The target is the Activator of Hsp90 ATPase homologue 1/2-like C-terminal domain-containing protein from Rothia.

Target sequence: MNFDFDTIALEQVLTFTHDFEATPEALYEAFTSAELLPQWFGPEGFTVPLDTVDIEVREGGPQKFVMVSEENPEFTSPVNGTFHKLVPGELIEGYEAIGVELAETHGMEEGSYFLNRTAFQKIDENTTRVTITQGPMDPAMHEMATAGWKSSFNKLNRILAA

Starting nanobody, numbered sequentially along the chain: QVQLVESGGGLVQPGGSLRLSCAASRSHLPHFFSGWYRQAPGKERESVASHMVGLETIYADSVKGRFTISRDNAKNTVYLQMNSLKPEDTAVYYCTTPLFPLDLGSWGQGTQVTVSS

In silico complex, binder last:
């Protein structure tokens, strides 16, 4: 597997930032902990059942879980990711293999991967900037994807304040 | 994988109306997000209307006040009501139901809307 955003056309790469009042270490743990991640991941209205979680924080380890709609529990969305690079408090890179049908839908070749990078940068004593980079993703979806991430981040803010 | 089928397109005169439908297999229509996108020949695909649970509906500036997204959960169907249609609305319209942040969703074949005098 070749993990390289530079091989993805720039317009197919989503990038945005969000600032949290939390330490880089606390945010890194929230993104990697099998106990913390299910408490916040997914847009408002979704949960992650603990029995779906399979997370091993190591290069090549699984990052797997299922988002489930509270309003309609038969609606589920599995995440079947794999960690690529981990630098505690600084960086999480992962990928998910894209099935043949989904690859054809998005105009991608067989054996394609969806890449995800989360970077944590302390910008002052109380604030950490999180940068999300993902791709390939149709540019038409970038605004909605950002909104979905920020909806999940509302839940994350609530558990960080507790 | 959820399979979405768009319908309701057709040929209509300027000023006319159409109602597009987006249906899924009975087990997989998302409740949290509903999105309509369109692609005219030679143009990039663009977002037309989208709604995520807990957020306000977002409409493209070019369709505000004319288009309305809605949902019937009992029928597992998302709609796009298009009023006061203009020739520039001519495009293939797609619905999709991605689960961000990590779910890309899928595109169907779309339904053609042609606005011509």
């Amino acid at each position: 597997m070749n993990f390289d955003f530079d091989t993805i056309a720039l317009e197919q790469v989503l990038t945005f930032t969000h600032d949290f009042e939390a330490t880089p270490e606390a945010l890194y743990e929230a993104f990697t902990s099998a106990e913390l991640l299910p408490q916040w991941f997914g847009p408002e209205g979704f949960t992650v059942p603990l029995d779906t979680v399979d997370i091993e924080v190591r290069e090549g380890g699984p990052q797997k879980f299922v988002m489930v709609s509270e309003e309609n529990p038969e609606f589920t969305s599995p995440v079947n990711g794999t960690f690529h690079k981990l630098v505690p408090g600084e960086l999480i890179e992962g990928y998910e293999a894209i099935g043949v049908e989904l690859a054809e839908t998005h105009g991608m070749e067989e054996g394609s991967y969806f890449l995800n990078r989360t970077a944590f940068q302390k910008i002052d004593e109380n604030t950490t900037r999180v940068t999300i980079t993902q791709g390939p993703m149709d540019p038409a979806m970038h605004e909605m994807a950002t909104a979905g991430w920020k909806s999940s981040f509302n839940k994350l803010n609530r558990i960080l304040a507790a | 994988q959820v399979q979405l089928v768009e319908s309701g397109g057709g040929l209509v005169q300027p000023g006319g109306s159409l109602r597009l439908s987006c249906a899924a297999s009975r087990s997989h229509l998302p409740h949290f997000f509903s999105g309509w996108y369109r692609q005219a020949p030679g143009k990039e695909r663009e977002s037309v209307a989208s709604h995520m649970v807990g957020l306000e509906t977002i409409y493209a500036d070019s369709v505000k006040g004319r288009f309305t997204i809605s949902r019937d959960n009992a029928k597992n169907t998302v709609y796009l009501q298009m009023n006061s249609l203009k020739p520039e609305d001519t495009a293939v319209y797609y619905c999709t139901t991605p689960l961000f942040p990590l779910d890309l969703g899928s595109w169907g074949q779309g339904t053609q809307v042609t606005v011509s005098s």

All structures and binding effects here are computational predictions, with no experimental measurements behind them.

## Step 1: Exchanging leucine and phenylalanine

Problem: What do p.Leu29Phe and p.Phe33Leu do in the binder's CDR1?

Solution: The pair is predicted to be neutral, so the starting design remains the reference. Position 29 goes from grazing target Asn72 to resting against target Phe75, while position 33 lets go of target Met144. Gain and loss may cancel.

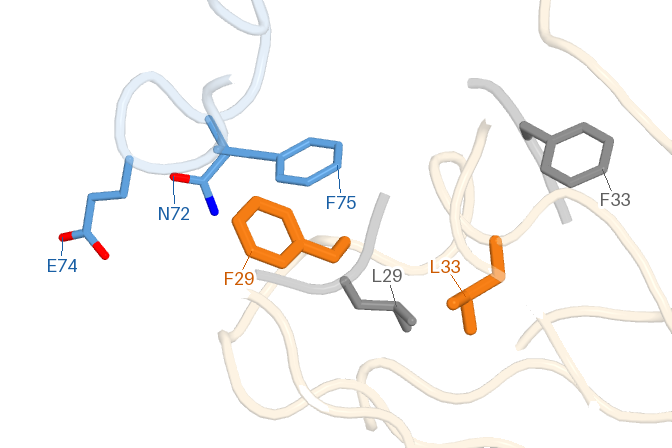
p.Leu29Phe and p.Phe33Leu near target Asn72 and Phe75, with the old binder laid onto the new pose, old side chains gray, new ones orange and target residues blue. Each close-up shows one of several predicted models, with close polar atoms joined by dashes; the text counts only contacts that most of the models share.

## Step 2: Positions 30 and 106

Problem: How do p.Pro30Ile in CDR1 and p.Ser106Lys in CDR3 fare?

Solution: Predicted binding is weaker, and the reference stands. Pro30 originally lies against target Phe75, and Ser106 skims target Leu102 and Thr105. The variant cannot be placed reliably, leaving the cause open.

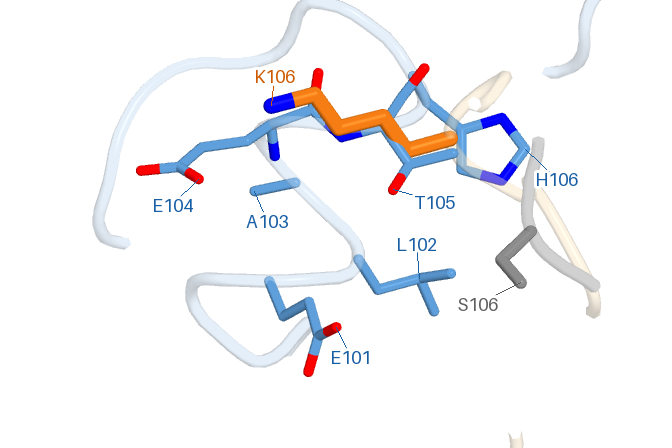
p.Ser106Lys, laid onto the earlier pose, near target Leu102 and Thr105.

## Step 3: Glycine and tyrosine

Problem: What follows from p.Leu55Gly in CDR2 with p.Leu102Tyr in CDR3?

Solution: The score hardly moves, and neither edit is kept. Gly55 has no side chain to reach target Ala147. Tyr102 retains the leucine's contacts with target Val79, Phe114 and Asn116 but loses Phe41, so a ring appears tolerable here.

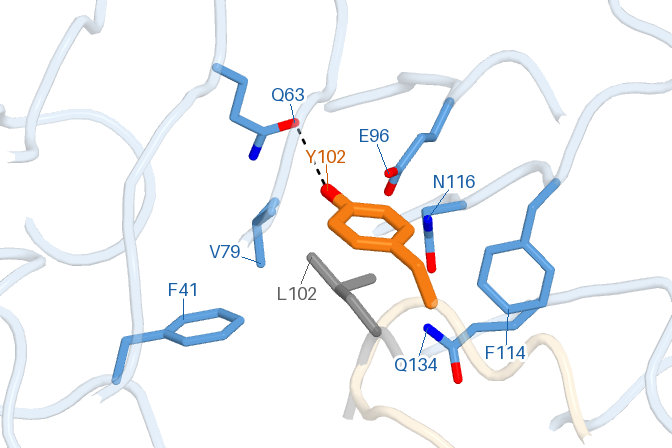
p.Leu102Tyr among target Phe41, Val79, Phe114 and Asn116.

## Step 4: An acid in CDR1

Problem: What happens with p.Phe33Asp, accompanied by p.Val53Leu in CDR2?

Solution: The modelled interaction gets stronger, and this becomes the reference. Asp33 gives up the ring's contact with target Met144, while Leu53 just reaches target Ser151, where valine held nothing. Binder Leu99 trades target Phe46 and Ser77 for Met141 and Ala145, and binder Phe100 gains target Pro43. The benefit may lie in this resettling of CDR3, since the edited residues touch so little.

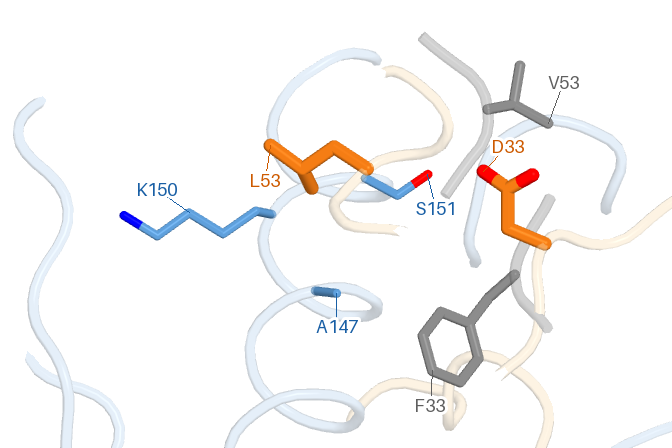
p.Val53Leu and p.Phe33Asp, with the old binder laid onto the new pose, and target Ala147, Lys150 and Ser151.

## Step 5: Tryptophan in CDR3

Problem: How does p.Leu104Trp perform together with p.Phe32Leu in CDR1?

Solution: The variant underperforms badly in silico and is dropped. In the reference, Phe32 has no lasting contact, whereas Leu104 nestles against target Ile98, His106 and Phe114. Tryptophan may be too large for that spot, though no dependable pose emerges to check this.

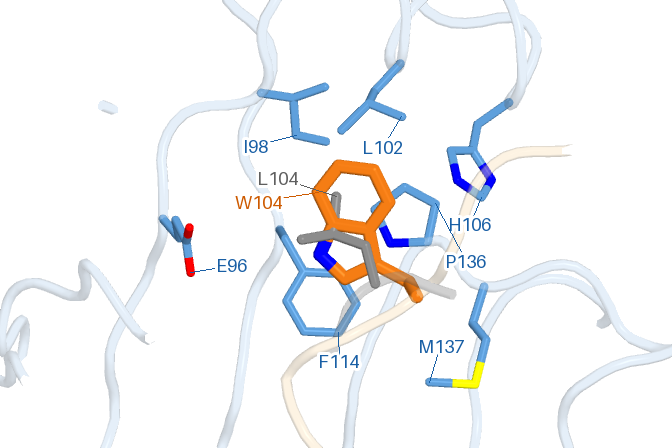
p.Leu104Trp near target Ile98, His106 and Phe114.

## Step 6: Two aromatic side chains

Problem: What do p.Phe32Tyr in CDR1 and p.Pro98Phe in CDR3 bring?

Solution: They are predicted to be beneficial, and both enter the reference. Position 32 makes no stable contact before or after. Where Pro98 only brushed target Met144, Phe98 spreads over target Met137, Met141, Met144 and Ala145. Flexible, nonpolar methionines mould well around a ring, a plausible source of the gain. The pose also shifts, however, bringing binder His31 against target Asn72 and Phe75.

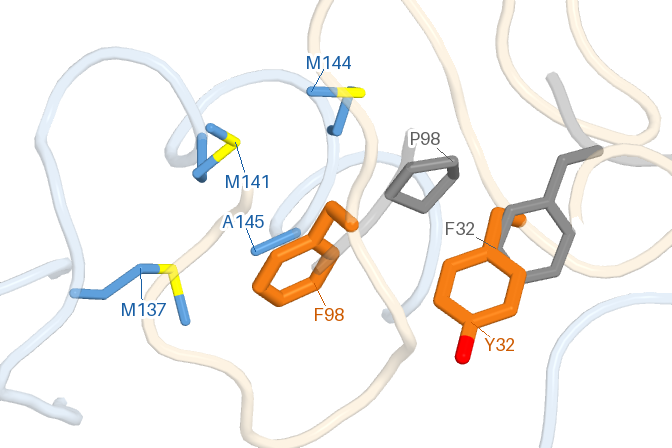
p.Pro98Phe and p.Phe32Tyr, with the old binder laid onto the new pose, and target Met137, Met141, Met144 and Ala145.

## Step 7: Positions 34 and 98

Problem: What is the effect of p.Ser34Met in CDR1 with p.Phe98Leu in CDR3?

Solution: Predicted binding is much weaker, so the reference holds. Met34, like the serine, only grazes target Met144. Leu98 keeps target Met141 and Met144 but loses Met137 and Ala145. Either the reduced coverage or the added bulk at 34 could be responsible.

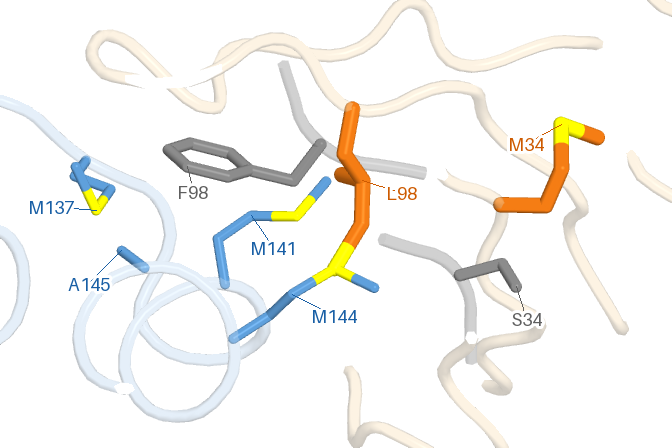
p.Phe98Leu and p.Ser34Met by target Met137, Met141, Met144 and Ala145.

## Step 8: Two leucines in CDR3

Problem: How does p.Phe98Leu fare alongside p.Gly105Leu?

Solution: This design is far inferior by the score and is set aside. In the reference, Phe98 covers the target's methionine patch, and the Gly105 backbone hydrogen-bonds to target His106. Leucine could crowd that close approach, but the variant's placement is too uncertain to tell.

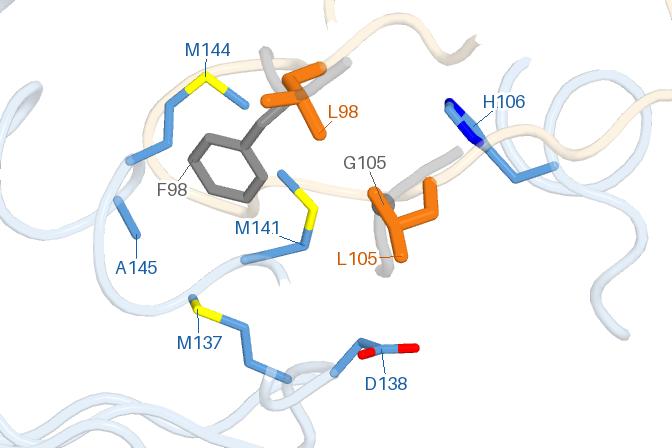
p.Phe98Leu and p.Gly105Leu near target His106, Met141 and Met144.

## Step 9: Moving a ring along CDR3

Problem: What comes of p.Phe100Leu with p.Asp103Tyr?

Solution: The pair is predicted to be strongly deleterious and is discarded. The reference's Phe100 sits among target Phe41, Pro43, Met67, Gly148 and Trp149, its backbone bonded to target Ser77. Asp103 merely skirts target Phe114, Pro136 and Met137. Leucine may underfill the Phe100 pocket or tyrosine may clash; no trustworthy pose settles it.

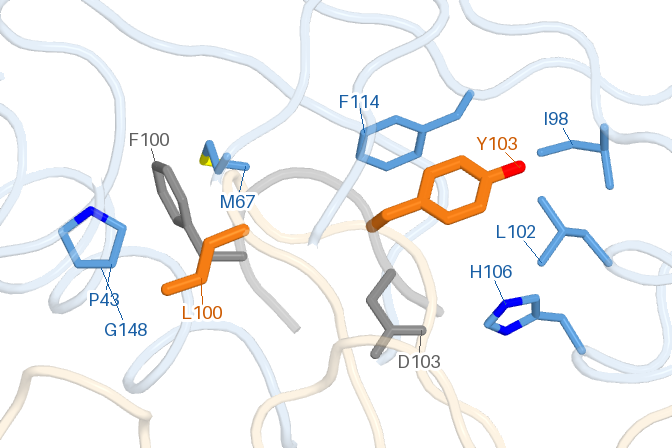
p.Phe100Leu and p.Asp103Tyr with target Pro43, Met67, Phe114 and Gly148.

## Step 10: Serine and lysine

Problem: What do p.Gly35Ser in CDR1 and p.Leu53Lys in CDR2 do?

Solution: The modelled interaction gets much weaker, and the reference is retained. Beforehand, Gly35 lightly touches target Met144, and Leu53 target Phe46 and Ser151. Such faint contacts do not explain the drop, and the variant's pose is unresolved.

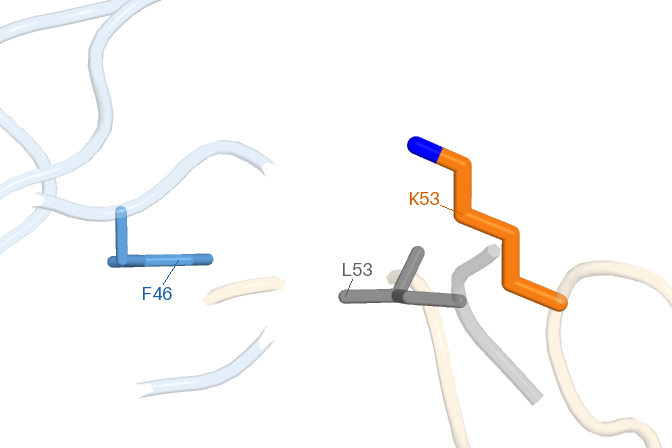
p.Leu53Lys beside target Phe46.

## Step 11: Positions 102 and 105

Problem: How does CDR3 respond to p.Leu102Gln and p.Gly105Phe?

Solution: The variant underperforms by a wide margin in silico and is not kept. Leucine at 102 lay against target Glu96 and Phe114; glutamine leaves Phe114 and hydrogen-bonds to Glu96 and the target's Pro78 backbone. Phe105 preserves the backbone bond to target His106 and adds target Asp138 and Met141. Meanwhile, binder Phe98 loses target Met137. The new hydrogen bonds may not repay the loss of nonpolar contact.

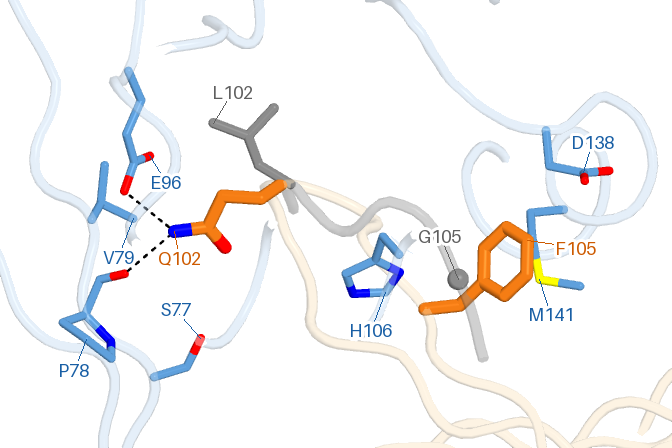
p.Leu102Gln and p.Gly105Phe with target Pro78, Glu96, His106 and Met141.

## Step 12: Positions 50 and 105

Problem: What if p.Gly105Phe comes with p.Ser50Thr in CDR2?

Solution: Predicted binding is weaker, leaving the reference unchanged. Position 50 swaps a hydrogen bond to target Glu143 for contact with target Met144. Phe105 meets target Met141 but forfeits the His106 bond. Binder Phe98 again loses target Met137, and binder Leu104 leaves target Phe114, suggesting that a ring at 105 displaces its neighbours.

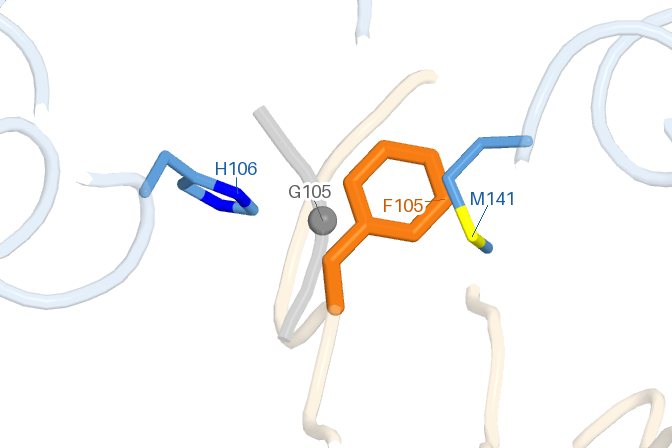
p.Gly105Phe near target His106 and Met141.

## Step 13: Small residues in CDR3

Problem: What results from p.Asp103Gly with p.Gly105Ser?

Solution: The design is superior by the score and takes over as the reference. Gly103 stays marginal, brushing target Met137 and Met141, while Ser105 exchanges the His106 bond for contact with target Met141. Binder Gln1 and Val2 gain backbone-to-backbone hydrogen bonds with target Glu104 and Thr105. These bonds, or removing a charge from nonpolar surroundings, may account for the gain. Binder Phe98 loses target Met137 here too, so that contact seems dispensable.

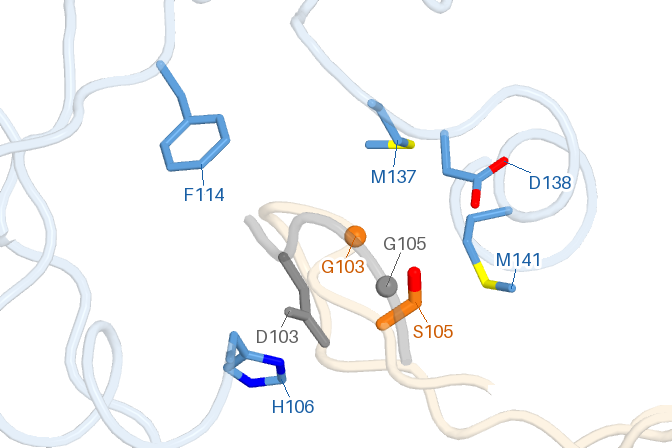
p.Gly105Ser and p.Asp103Gly near target His106, Met137 and Met141.

## Step 14: Arginine and histidine

Problem: How do p.Gly103Arg and p.Ser105His perform at the same CDR3 positions?

Solution: The modelled interaction weakens sharply, so glycine and serine stay. Arg103 only skims target Glu96, Phe114 and Pro136, and position 105 moves from target Met141 to His106. Binder Leu104 comes away from target Phe114. As with earlier large residues here, bulk may unseat the loop.

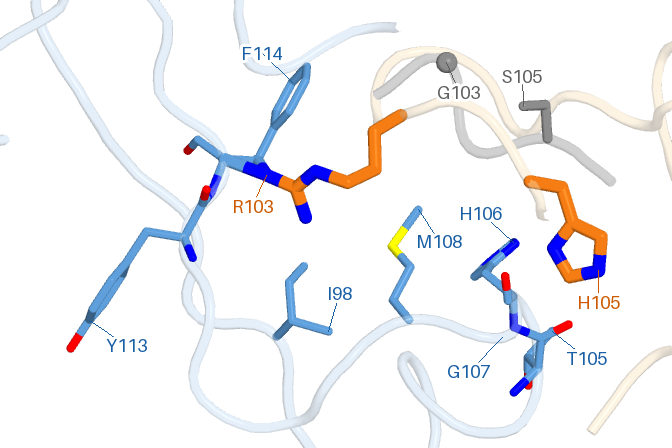
p.Gly103Arg and p.Ser105His near target His106 and Phe114.

## Step 15: Polar residues for leucines

Problem: What do p.Leu99Arg and p.Leu102Ser change in CDR3?

Solution: They are predicted to be neutral and are not adopted. Leu99 rested on target Leu102, whereas arginine only grazes it, along with target Ser77 and Pro78. Binder Ser102 keeps target Phe114 but loses Glu96. Neither position seems to demand leucine.

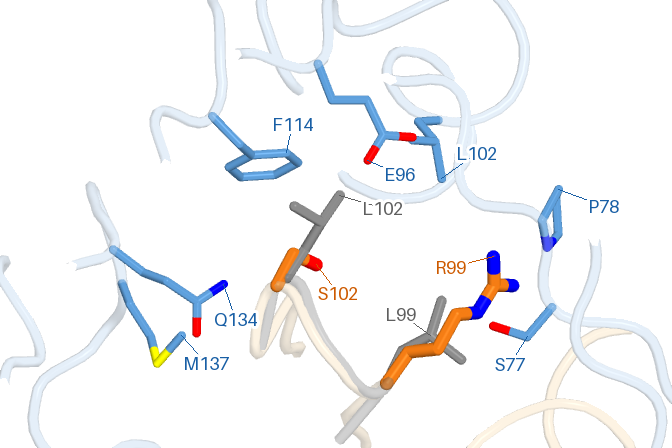
p.Leu102Ser and p.Leu99Arg among target Ser77, Glu96, Leu102 and Phe114.

## Step 16: Positions 31 and 52

Problem: What follows from p.His31Thr in CDR1 and p.Met52Leu in CDR2?

Solution: Predicted binding is about the same, and the reference stays. Thr31 keeps histidine's contact with target Phe75 and adds Thr76. Leu52, like methionine, lies against target Met144 and Ala147, consistent with a conservative nonpolar exchange.

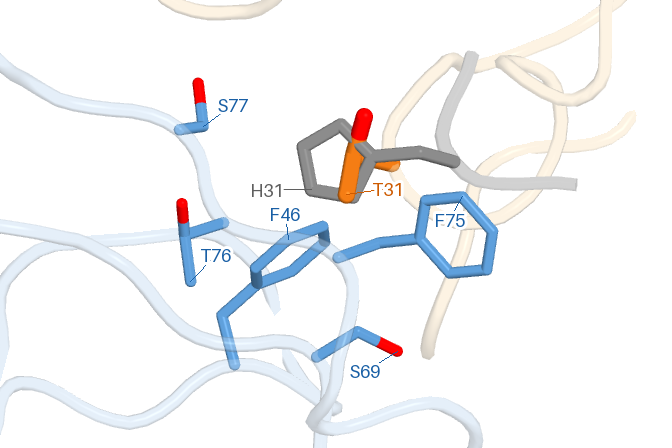
p.His31Thr beside target Phe75 and Thr76.

## Step 17: Positions 52 and 98

Problem: How does p.Met52Leu in CDR2 combine with p.Phe98Leu in CDR3?

Solution: The pair outperforms the reference in silico and replaces it. Leu52 keeps target Ala147 but releases Met144, while Leu98 matches the ring's contacts with target Met141, Met144 and Ala145. New hydrogen bonds link binder His31 to the target's Thr76 backbone and binder Glu56 to target Ser151, perhaps reflecting a closer fit. The losses in steps 7 and 8 may therefore stem from the partner edits or the earlier CDR3 sequence.

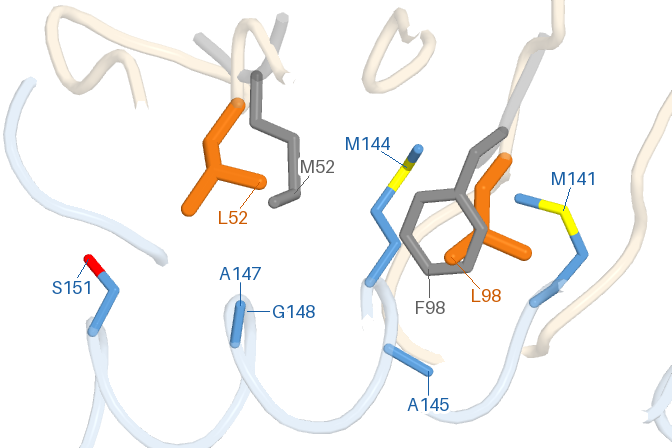
p.Phe98Leu and p.Met52Leu by target Met141, Met144, Ala145 and Ala147.

## Step 18: Positions 100 and 102

Problem: What happens in CDR3 with p.Phe100Leu and p.Leu102Tyr?

Solution: Predicted binding falls steeply, and the edits are rejected. Leu100 retains target Gly148 and gains Ala145, but loses Pro43, Met67 and Trp149. Tyr102 keeps target Glu96 and Phe114, adding target Ile98, Leu102 and a hydrogen bond to the Pro78 backbone. The bonds from binder His31 and Glu56 disappear. Tyrosine was tolerated in step 3, so losing the ring at 100 is the likelier cause, although that edit is never tested alone.

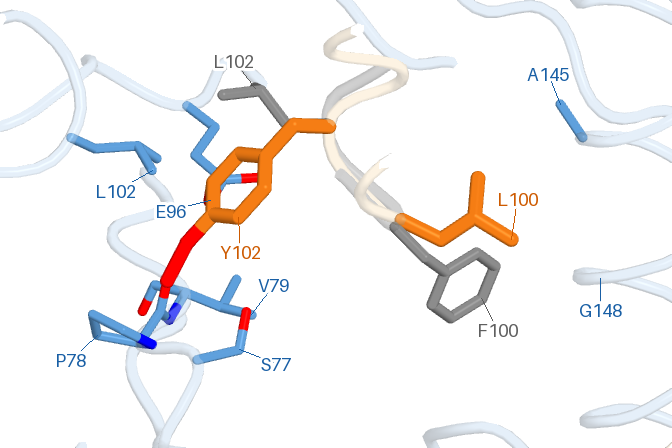
p.Leu102Tyr and p.Phe100Leu with target Pro78, Glu96, Ala145 and Gly148.

## The overall best design

The step 17 design is best, far superior to the start by the score, with a confidently predicted interface. It carries p.Phe32Tyr, p.Phe33Asp, p.Met52Leu, p.Val53Leu, p.Pro98Leu, p.Asp103Gly and p.Gly105Ser.

Final sequence: QVQLVESGGGLVQPGGSLRLSCAASRSHLPHYDSGWYRQAPGKERESVASHLLGLETIYADSVKGRFTISRDNAKNTVYLQMNSLKPEDTAVYYCTTLLFPLGLSSWGQGTQVTVSS

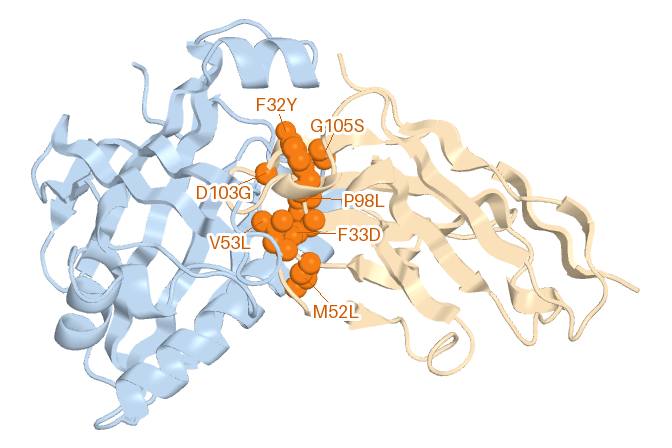
The whole final complex, with the target pale blue, the binder pale orange and side chains that differ from the start as orange spheres.

## What this target wants

The predictions favor a largely nonpolar CDR3 at the centre of the interface. They support an aromatic ring at binder position 100 against target Pro43, Met67, Gly148 and Trp149, and leucine or phenylalanine at 98 over target Met141, Met144 and Ala145. Binder Pro101, never varied, meets target Phe41, Val79 and Trp149 and bonds to Gln134 through its backbone. Binder Leu104 fits against target Leu102, His106, Met108 and Phe114. Small residues are preferred at binder positions 103 and 105, while 99 and 102 appear more permissive.

Around this core, the best model has binder Leu52 and Leu53 against target Ala147 and Phe46. Hydrogen bonds join the binder's N terminus to target Glu104 and Thr105, and binder His31, Tyr32 and Glu56 to target Thr76, His106 and Ser151, respectively.

Since every edit comes paired, the cautions are inferences. The predictions favor keeping the ring at 100 and avoiding tryptophan at 104 and bulky side chains at 103 or 105, even when these add contacts of their own.